A lone glutamate is the only acidic residue in this binding site, a mostly helical surface rich in aromatic and other nonpolar side chains. The target is a bacterial YhcG N-terminal domain-containing protein (the sequence may cover just one domain), and the binder is a 118-residue nanobody. All structures and binding outcomes here come from computer prediction, not from measurement in a lab.

Target sequence: MSDKPVSLLIPPEGYADWLGDLKTRIHAAQQRATLAVNRELVLLYWQIGRDILARQAEQGWGAKVIDRLAQDLRRAFPDMKGFSRANLMYMRAFAECFRQPKMRPV

Starting nanobody: QVQLQESGGGLVQAGGSLRLSCAASGTIFSDYVMGWYRQAPGKERELVAGIMPDGLAKYADSVKSRFTISRDNAKNTVYLQMNSLKPEDTAVYYCAAKHADILGKLYWGQGTQVTVSS

Predicted complex (target, then binder):
């Protein structure tokens, strides 16, 4: 195989315009994918936090149950970030903020 | 304890923009879920936007797409960019902080008035 790349000194007519449009379309698709992932993570985190709040109120889940949940989730989804104990507690706080509580200024 | 100080409120015409800032002091800011609430006269205080330590954010439906919450953990500051403002957005806006380990407790700023005139 030749060590030298194939050189195309003069691109075909319309190539630069087509390439510019393609780059724009690729950037837009990357943006949409990132926004879609973020939206799903926000929903998931809120739902997990809400469920933790409910379980603590209704079933008395304590710190040891939250530790076990973090362990079980990390085992089940080893490629996902966000299932540390600290993040589960952040998800709970996040859901607490998005409850519609009675107004209680400090 | 965390202390919160809002700034950036004021009078603005409908369709305009404002950026609110909230400076936090006295604690490790990166351990807090931060949020913006607002309260119009005669109404209950409502959550406008909240943001996780890692930057993931959630918005009230009434402000989605128009408002953007962000945080700068290095500056201990949270922001609310408000675009396409409507008279219905008129309220006192409060910065709030929630430590993950303390249920039922939010730390509040003093509030900043936002008035949107037609």
């Amino acid at each position: 195989m030749s060590d030298k790349p194939v050189s195309l000194l003069i691109p075909p007519e319309g190539y630069a315009d087509w390439l510019g449009d393609l780059k724009t379309r690729i950037h837009a698709a990357q943006q949409r994918a990132t926004l879609a992932v973020n939206r799903e993570l926000v929903l998931l985190y809120w739902q997990i936090g809400r469920d933790i709040l409910a379980r603590q109120a209704e079933q008395g889940w304590g710190a040891k149950v939250i530790d076990r949940l973090a362990q079980d989730l990390r085992r089940a989804f080893p490629d996902m970030k966000g299932f540390s104990r600290a993040n589960l507690m952040y998800m709970r706080a996040f859901a607490e903020c998005f409850r519609q509580p009675k107004m209680r200024p400090v | 304890q965390v202390q919160l100080q809002e700034s950036g409120g004021g009078l603005v015409q409908a369709g305009g923009s404002l950026r609110l800032s909230c400076a936090a002091s006295g604690t490790i800011f990166s351990d807090y879920v931060m949020g913006w609430y607002r309260q119009a006269p005669g109404k209950e205080r409502e959550l406008v936007a909240g943001i996780m330590p890692d930057g993931l954010a959630k918005y009230a439906d009434s402000v989605k797409s128009r408002f953007t919450i962000s945080r700068d953990n290095a500056k201990n500051t949270v922001y609310l960019q408000m675009n396409s403002l409507k008279p219905e957005d008129t309220a006192v806006y409060y910065c709030a902080a929630k430590h993950a380990d303390i249920l039922g407790k939010l730390y509040w700023g003093q509030g900043t008035q936002v008035t949107v005139s037609s």

Numbering runs sequentially along each chain rather than following an antibody scheme. In the starting model, the nanobody's CDR3 loop meets that glutamate, Glu96, and the nearby target residues Met89, Arg92 and Ala93. CDR2 lies across the target's Val42, Tyr45, Trp46, Phe94 and Phe98, while CDR1 reaches its Tyr90. Each trial makes one replacement in the nanobody and compares the variant with the parent, meaning the best design up to that point.

## Trial 1: Lys98 to Trp

Lys98, in CDR3, rests against the target's Ala93, Glu96 and Cys97 and forms a salt bridge with Glu96. With Trp here, the predicted interaction loses a great deal of strength against the parent. The variant cannot be placed reliably on the target. Probably losing the charge pair and adding a bulky ring both hurt, though this trial cannot separate the two.

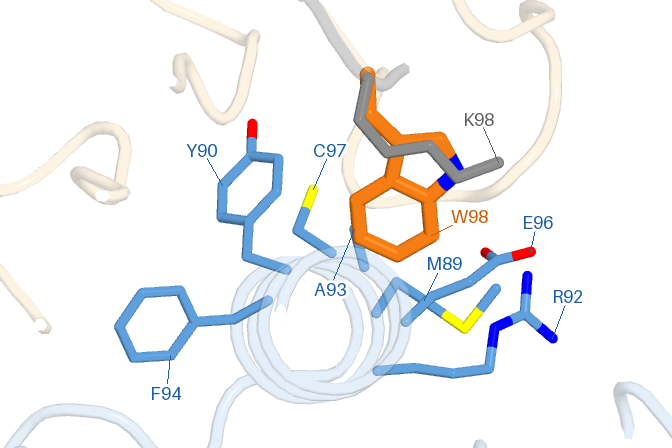
Lys98 to Trp, laid onto the parent's pose near target Ala93, Glu96 and Cys97, with the old side chain gray, the new one orange and target residues blue. Here and below, any dashes link polar atoms that lie close in one sampled model; the text goes by what most predictions agree on, which may be fewer bonds.

## Trial 2: Ser30 to Ile

Ser30, in CDR1, only grazes the target's Tyr90. The Ile variant's predicted binding is judged about equivalent to the parent's. The backbone of Ile30 now hydrogen bonds to Tyr90, but neighboring binder residue Asp31 loses its own bond to that tyrosine. It looks like an even trade, and Ser stays.

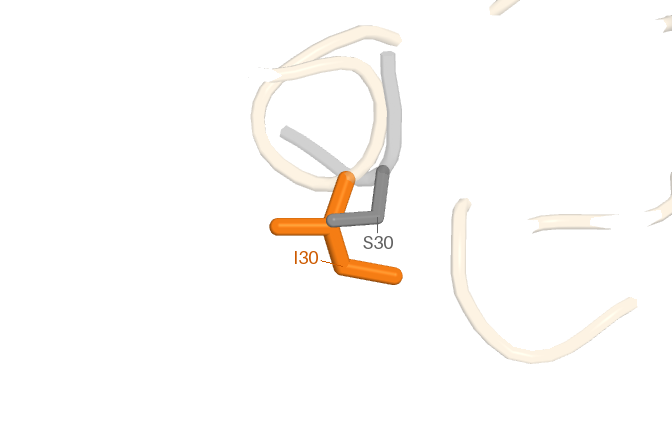
Ser30 to Ile, with no target residue near enough to be drawn.

## Trial 3: Lys105 to Ala

Lys105, in CDR3, has no consistent contact with the target. Following its replacement with Ala, the binder is expected to bind about as tightly as the parent. Ala makes no lasting contact either, which suggests this charge contributes little. The parent is unchanged.

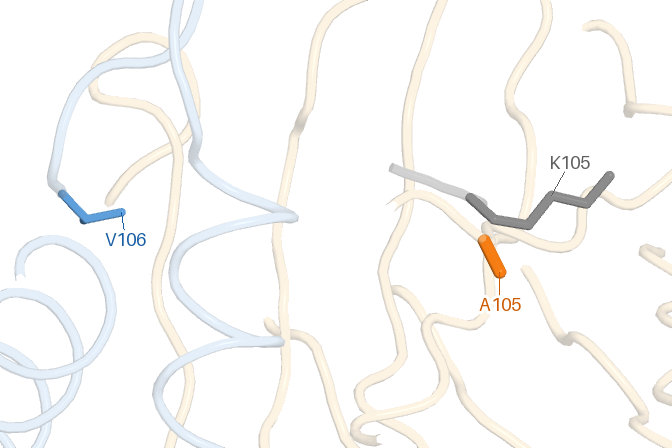
Lys105 to Ala, shown with target Val106.

## Trial 4: Ala57 to Arg

Ala57, in CDR2, brushes the target's Val42 and Phe94. Benchmarked against the parent, the Arg variant ranks lower for predicted binding. Its position on the target becomes uncertain, so there are no dependable new contacts to read. A long, charged side chain may be hard to accommodate in this part of the loop.

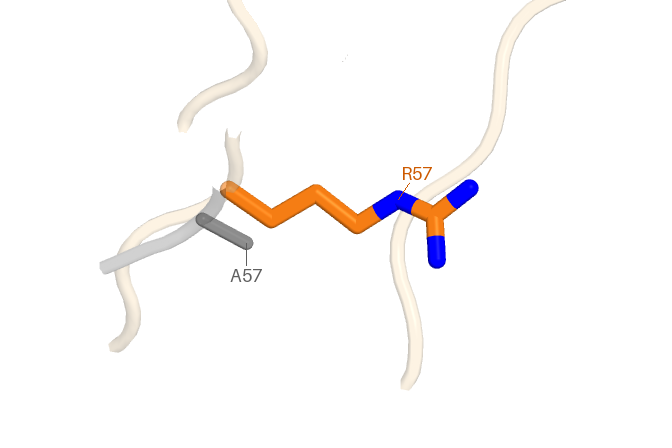
Ala57 to Arg, with no target residue in drawing range.

## Trial 5: Tyr107 to Met

Tyr107, at the end of CDR3, does not regularly touch the target. After the replacement with Met, the modelled binder holds on about as tightly as the parent does. Met also stays clear, so the ring seems to matter little to the interface. Tyr is retained.

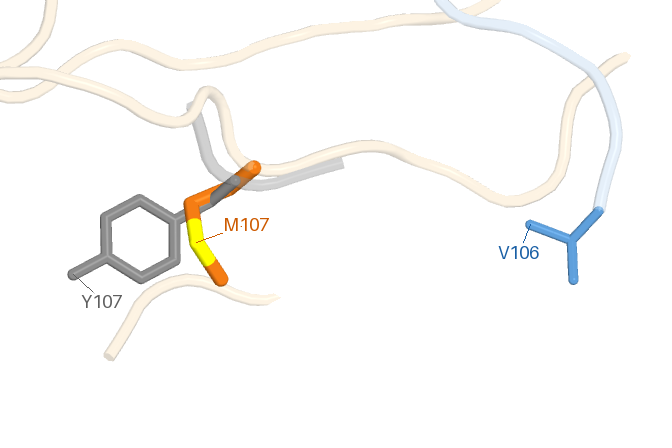
Tyr107 to Met, shown with target Val106.

## Trial 6: Tyr59 to Pro

Tyr59, at the end of CDR2, makes only glancing contact with the target's Phe98. Assuming the binder acquires Pro here, the complex is predicted to be more stable. Pro59 has no persistent target contact itself, but binder Val33 now leans on the target's Tyr90. Proline restricts the backbone, so it may help indirectly by changing how nearby residues are presented. This variant becomes the parent.

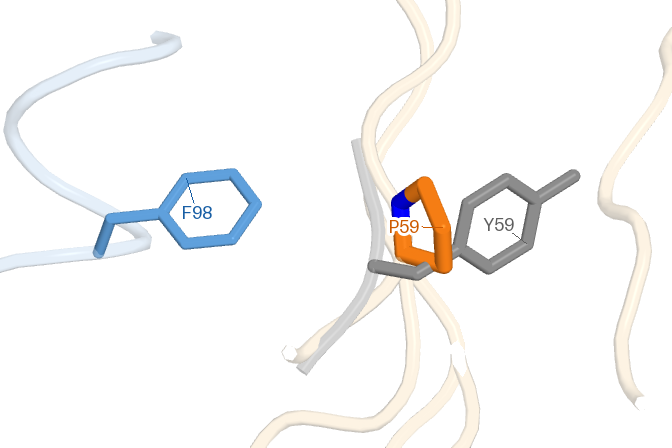
Tyr59 to Pro, shown with target Phe98.

## Trial 7: Leu56 to Ile

Leu56, in CDR2, lies against the target's Asn38 and Tyr45. With Ile, the computed interaction is weaker than the parent's. Ile56 meets the target's Val42 instead. Elsewhere, binder Arg45 picks up target Pro105, and binder Leu103 lets go of target Glu96. Ile branches closer to the backbone than Leu, so it probably lacks the shape to reach the same surface.

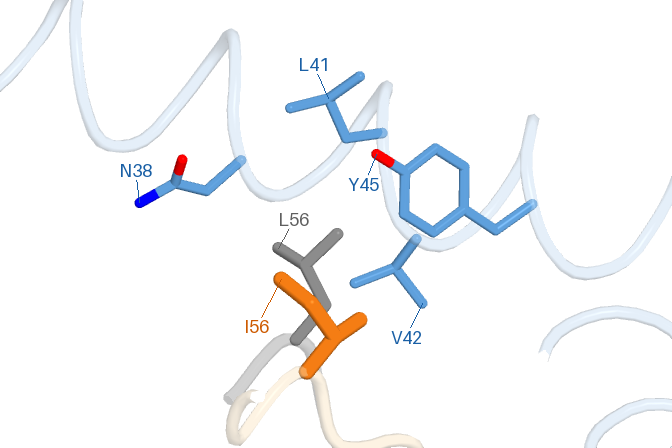
Leu56 to Ile, among target Asn38, Leu41, Val42 and Tyr45.

## Trial 8: Lys58 to Leu

Lys58, in CDR2, nestles against three target aromatics, Trp46, Phe94 and Phe98. Set against the parent, the Leu variant's predicted binding is judged worse. Leu58 keeps both phenylalanines and adds target Val42, but loses Trp46. The binder also shifts, and its Leu103 leaves target Glu96. Lysine offers a long, flexible hydrocarbon stem and a positive tip that can interact with rings, and either could explain why it suits this spot better.

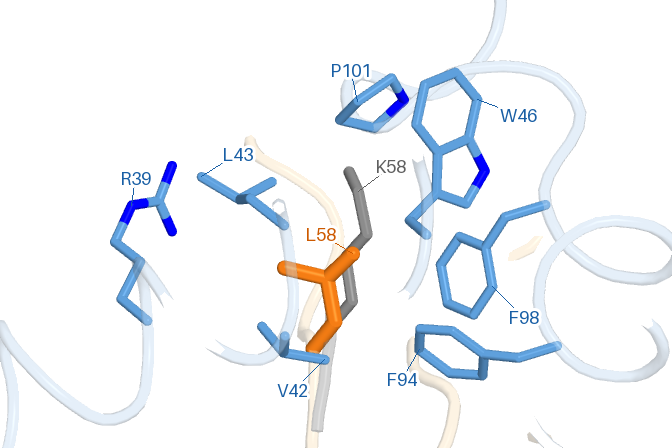
Lys58 to Leu, near target Val42, Trp46, Phe94 and Phe98.

## Trial 9: Leu103 to Phe

The binder's Leu103, in CDR3, sits against the target's Arg92 and Glu96. Following replacement with Phe, the binder is expected to bind less tightly. The ring keeps Glu96 and reaches the target's Leu53, but gives up Arg92. The smaller Leu probably fits better along the hydrocarbon portions of those two charged side chains, so it stays.

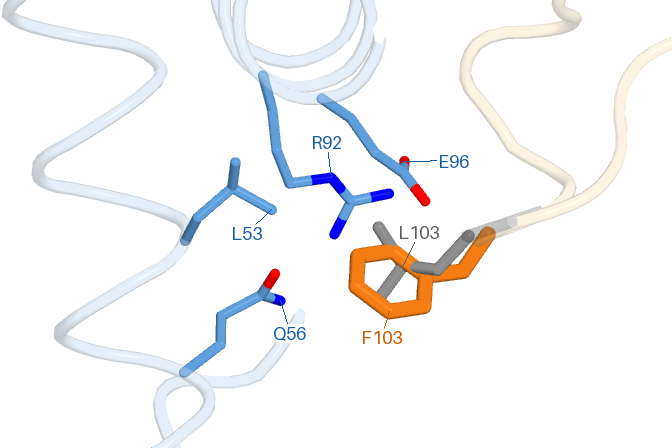
Leu103 to Phe, near target Leu53, Arg92 and Glu96.

## Trial 10: Pro53 to Asn

The binder's Pro53, in CDR2, rests on the target's Tyr90. Benchmarked against the parent, the Asn variant ranks about equally for predicted binding. Asn53 keeps that contact, although binder Val33 loses target Tyr90 and binder Leu103 loses target Glu96. A compact polar residue apparently can stand in for the proline ring, but with no clear gain, Pro remains.

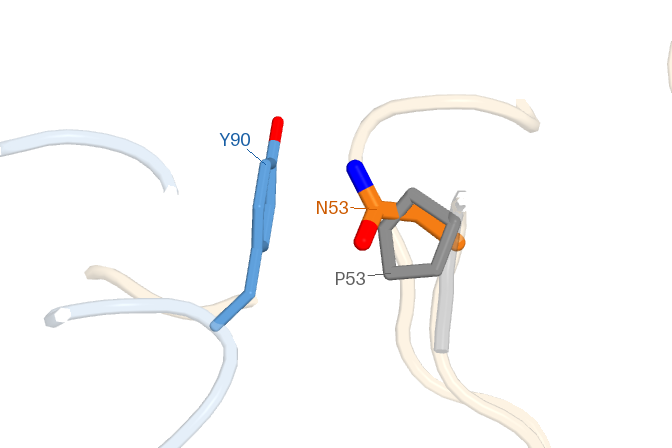
Pro53 to Asn, beside target Tyr90.

## Trial 11: Ile51 to Phe

Ile51, in CDR2, just skims the target's Phe94. After the replacement with Phe, the binder is predicted to hold on far more loosely than the parent does. No trustworthy bound arrangement emerges. This position usually points into a nanobody's own core, so a larger ring might distort the base of CDR2.

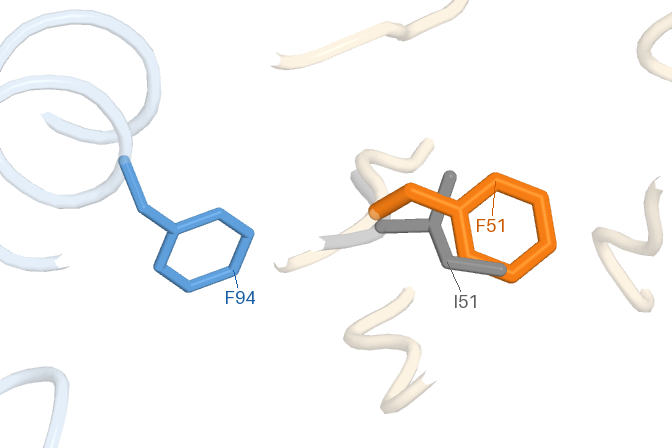
Ile51 to Phe, shown with target Phe94.

## Trial 12: Lys58 to Ile

Back at Lys58, the parent's side chain meets the target's Trp46, Phe94 and Phe98. If the binder acquires Ile here, the complex is expected to be less stable. How this variant would sit on the target is unclear. Together with the Leu result, this suggests that a shorter, branched, uncharged side chain cannot do lysine's job among these rings.

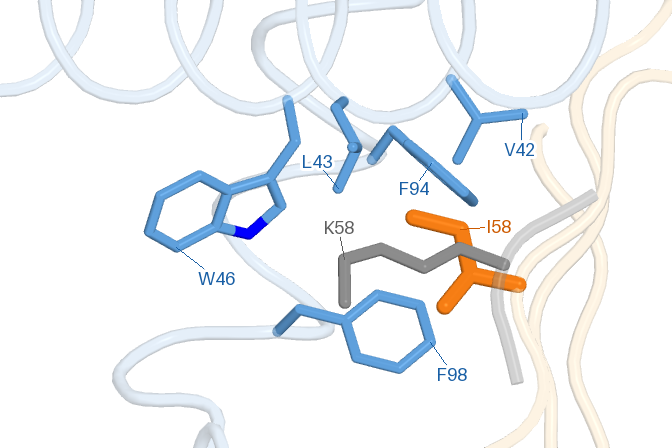
Lys58 to Ile, near target Val42, Trp46, Phe94 and Phe98.

## Trial 13: Ala57 to Gly

In the current parent, Ala57 has only a faint contact with the target's Val42. With Gly, the predicted interaction gains a great deal of strength over the parent. Gly57 is just as marginal a neighbor of Val42, so the contacts do not explain the gain. Glycine may relieve crowding or allow a backbone shape that seats CDR2 better, which would also fit the Arg result. The new parent carries both Gly57 and Pro59.

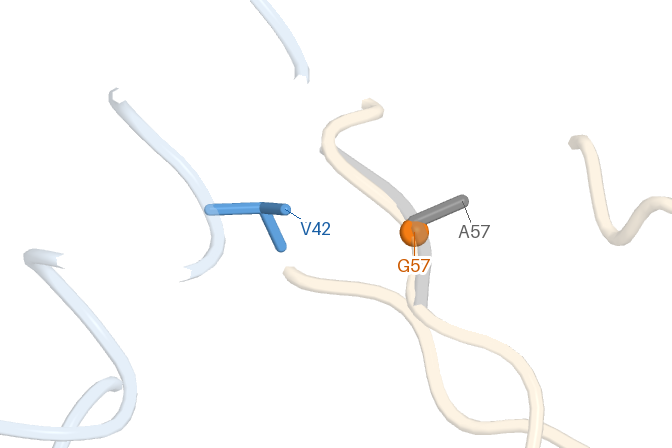
Ala57 to Gly, shown with target Val42.

## Trial 14: Leu56 to Ser

In this parent, binder Leu56 fits against the target's Asn38, Leu41, Val42 and Tyr45. The Ser variant's computed binding is judged far worse. Ser56 merely brushes target Val42, Tyr45 and Phe94. A small polar group likely leaves this largely nonpolar patch uncovered, and since Ile also fell short, both size and shape seem to count.

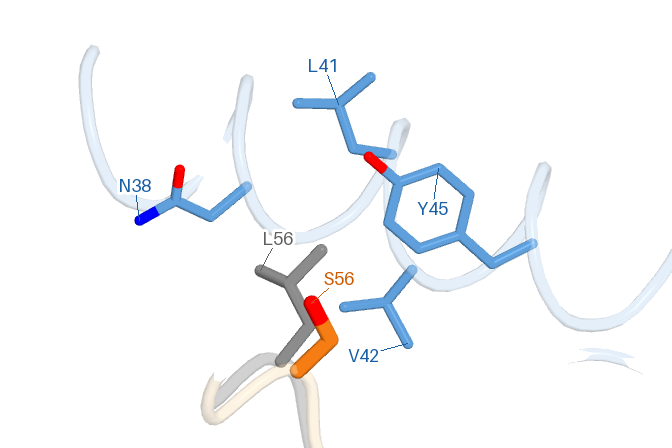
Leu56 to Ser, among target Asn38, Leu41, Val42 and Tyr45.

## Trial 15: Pro53 to Met

Binder Pro53 still lies against the target's Tyr90. Following replacement with Met, the binder is expected to bind much less tightly. Met53 reaches the target's Tyr45, Asn87 and Met91 as well as Tyr90, and the binder moves. Its Ile51 backbone gains a hydrogen bond to target Tyr90, and its Lys58 gains target Val42. However, binder Glu44, Leu47 and Met52 lose target Lys102, Cys97 and Met91, respectively. Since the compact Asn was tolerated, the longer Met probably gains its contacts by pushing the rest of the interface out of place.

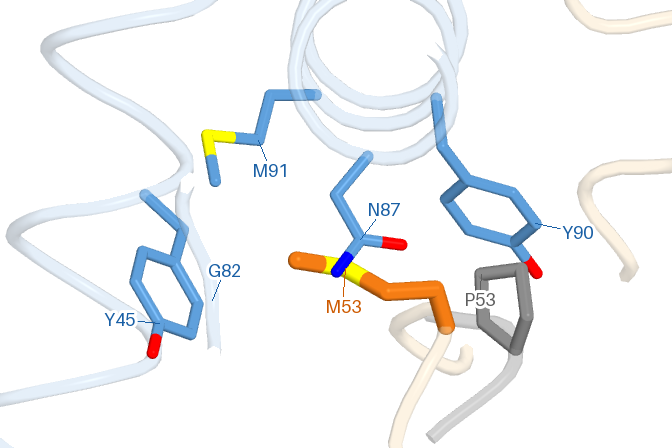
Pro53 to Met, near target Tyr45, Asn87, Tyr90 and Met91.

## Trial 16: Gly50 to Leu

Gly50, at the start of CDR2, hardly reaches the target's Phe94 and Phe98. Compared with the parent, the Leu variant ranks about the same for predicted binding. Leu50 settles against the target's Phe94, Cys97 and Phe98, while binder Val33 loses Phe94. The new side chain seems partly to take over a neighbor's surface, and Gly is kept.

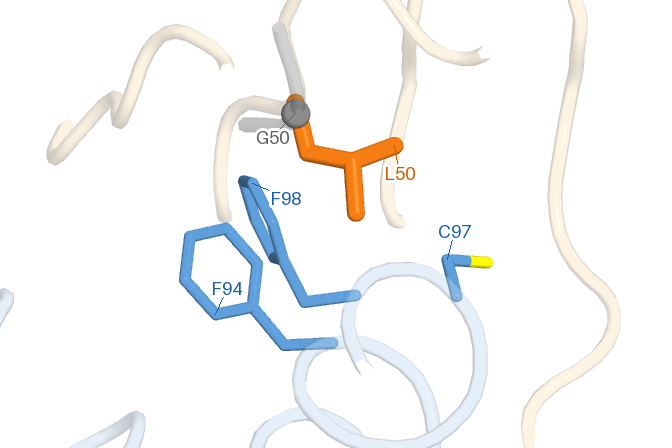
Gly50 to Leu, against target Phe94, Cys97 and Phe98.

## Trial 17: Asp54 to Asn

Asp54, in CDR2, lightly touches the target's Tyr45. After the replacement with Asn, the modelled binder holds on more tightly than the parent does. Asn54 remains at the edge of Tyr45, while binder Lys58 gains target Val42 and binder Met52 loses target Tyr90. Asn keeps roughly the same shape without the negative charge, which may be easier to accommodate beside an aromatic surface, though the contacts do not settle this. The variant becomes the parent.

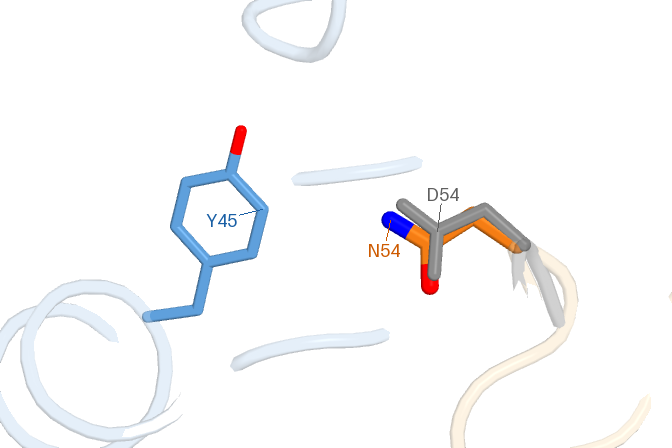
Asp54 to Asn, beside target Tyr45.

## Trial 18: Met52 to Ile

Met52, in CDR2, tucks against the target's Tyr45, Met91 and Phe94. Assuming the binder acquires Ile here, the complex is predicted to be much less stable. Ile52 keeps the two rings but misses Met91. Binder Asp31 also loses its hydrogen bond to target Tyr90, and binder Lys58 loses target Val42. Methionine's long, unbranched chain probably reaches into a space that Ile cannot.

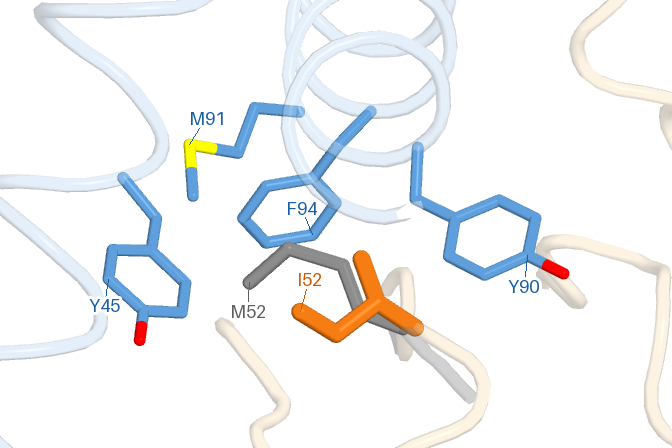
Met52 to Ile, among target Tyr45, Tyr90, Met91 and Phe94.

## What this target wants

The overall best design comes from trial 17 and carries Tyr59 to Pro, Ala57 to Gly and Asp54 to Asn. Its predicted binding is far better than the starting nanobody's, and its interface is modelled with confidence.

Final nanobody: QVQLQESGGGLVQAGGSLRLSCAASGTIFSDYVMGWYRQAPGKERELVAGIMPNGLGKPADSVKSRFTISRDNAKNTVYLQMNSLKPEDTAVYYCAAKHADILGKLYWGQGTQVTVSS

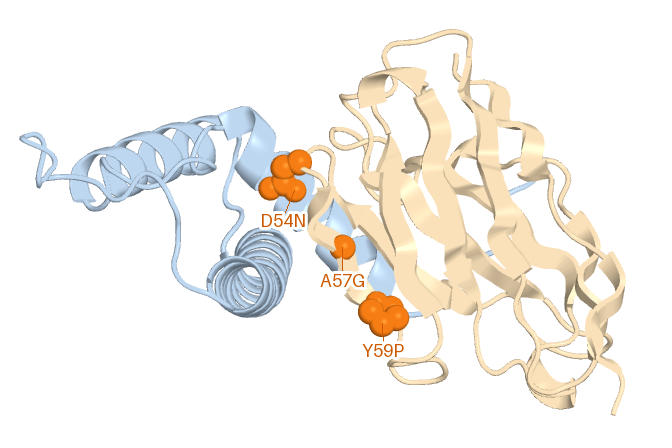
The whole final complex, with the target pale blue, the binder pale orange and the side chains that differ from the start as orange spheres.

The predictions favor long or well-fitted side chains on the target's nonpolar helical face. That means binder Met52 against target Tyr45, Met91 and Phe94, binder Leu56 against target Asn38, Leu41, Val42 and Tyr45, and binder Lys58 against target Val42, Trp46, Phe94 and Phe98. At the target's Glu96, they favor a salt bridge from binder Lys98, with Leu103 alongside.

Several positions that were never varied also carry the modelled interface. Binder Asp31 hydrogen bonds to target Tyr90, and the backbones of binder Ala100 and Gly104 bond to target Arg92 and Glu96, respectively. Binder Val33, Leu47 and Trp108 add nonpolar contacts.

All the predicted gains come from CDR2 positions with little direct contact, where the favored residues are neutral Asn54, tiny Gly57 and rigid Pro59. Binder position 53 appears to need something compact. The predictions argue against extra bulk at binder positions 51, 53, 57, 98 and 103, and against Ile at 52, 56 or 58, where being hydrophobic does not seem to make up for a different reach and shape.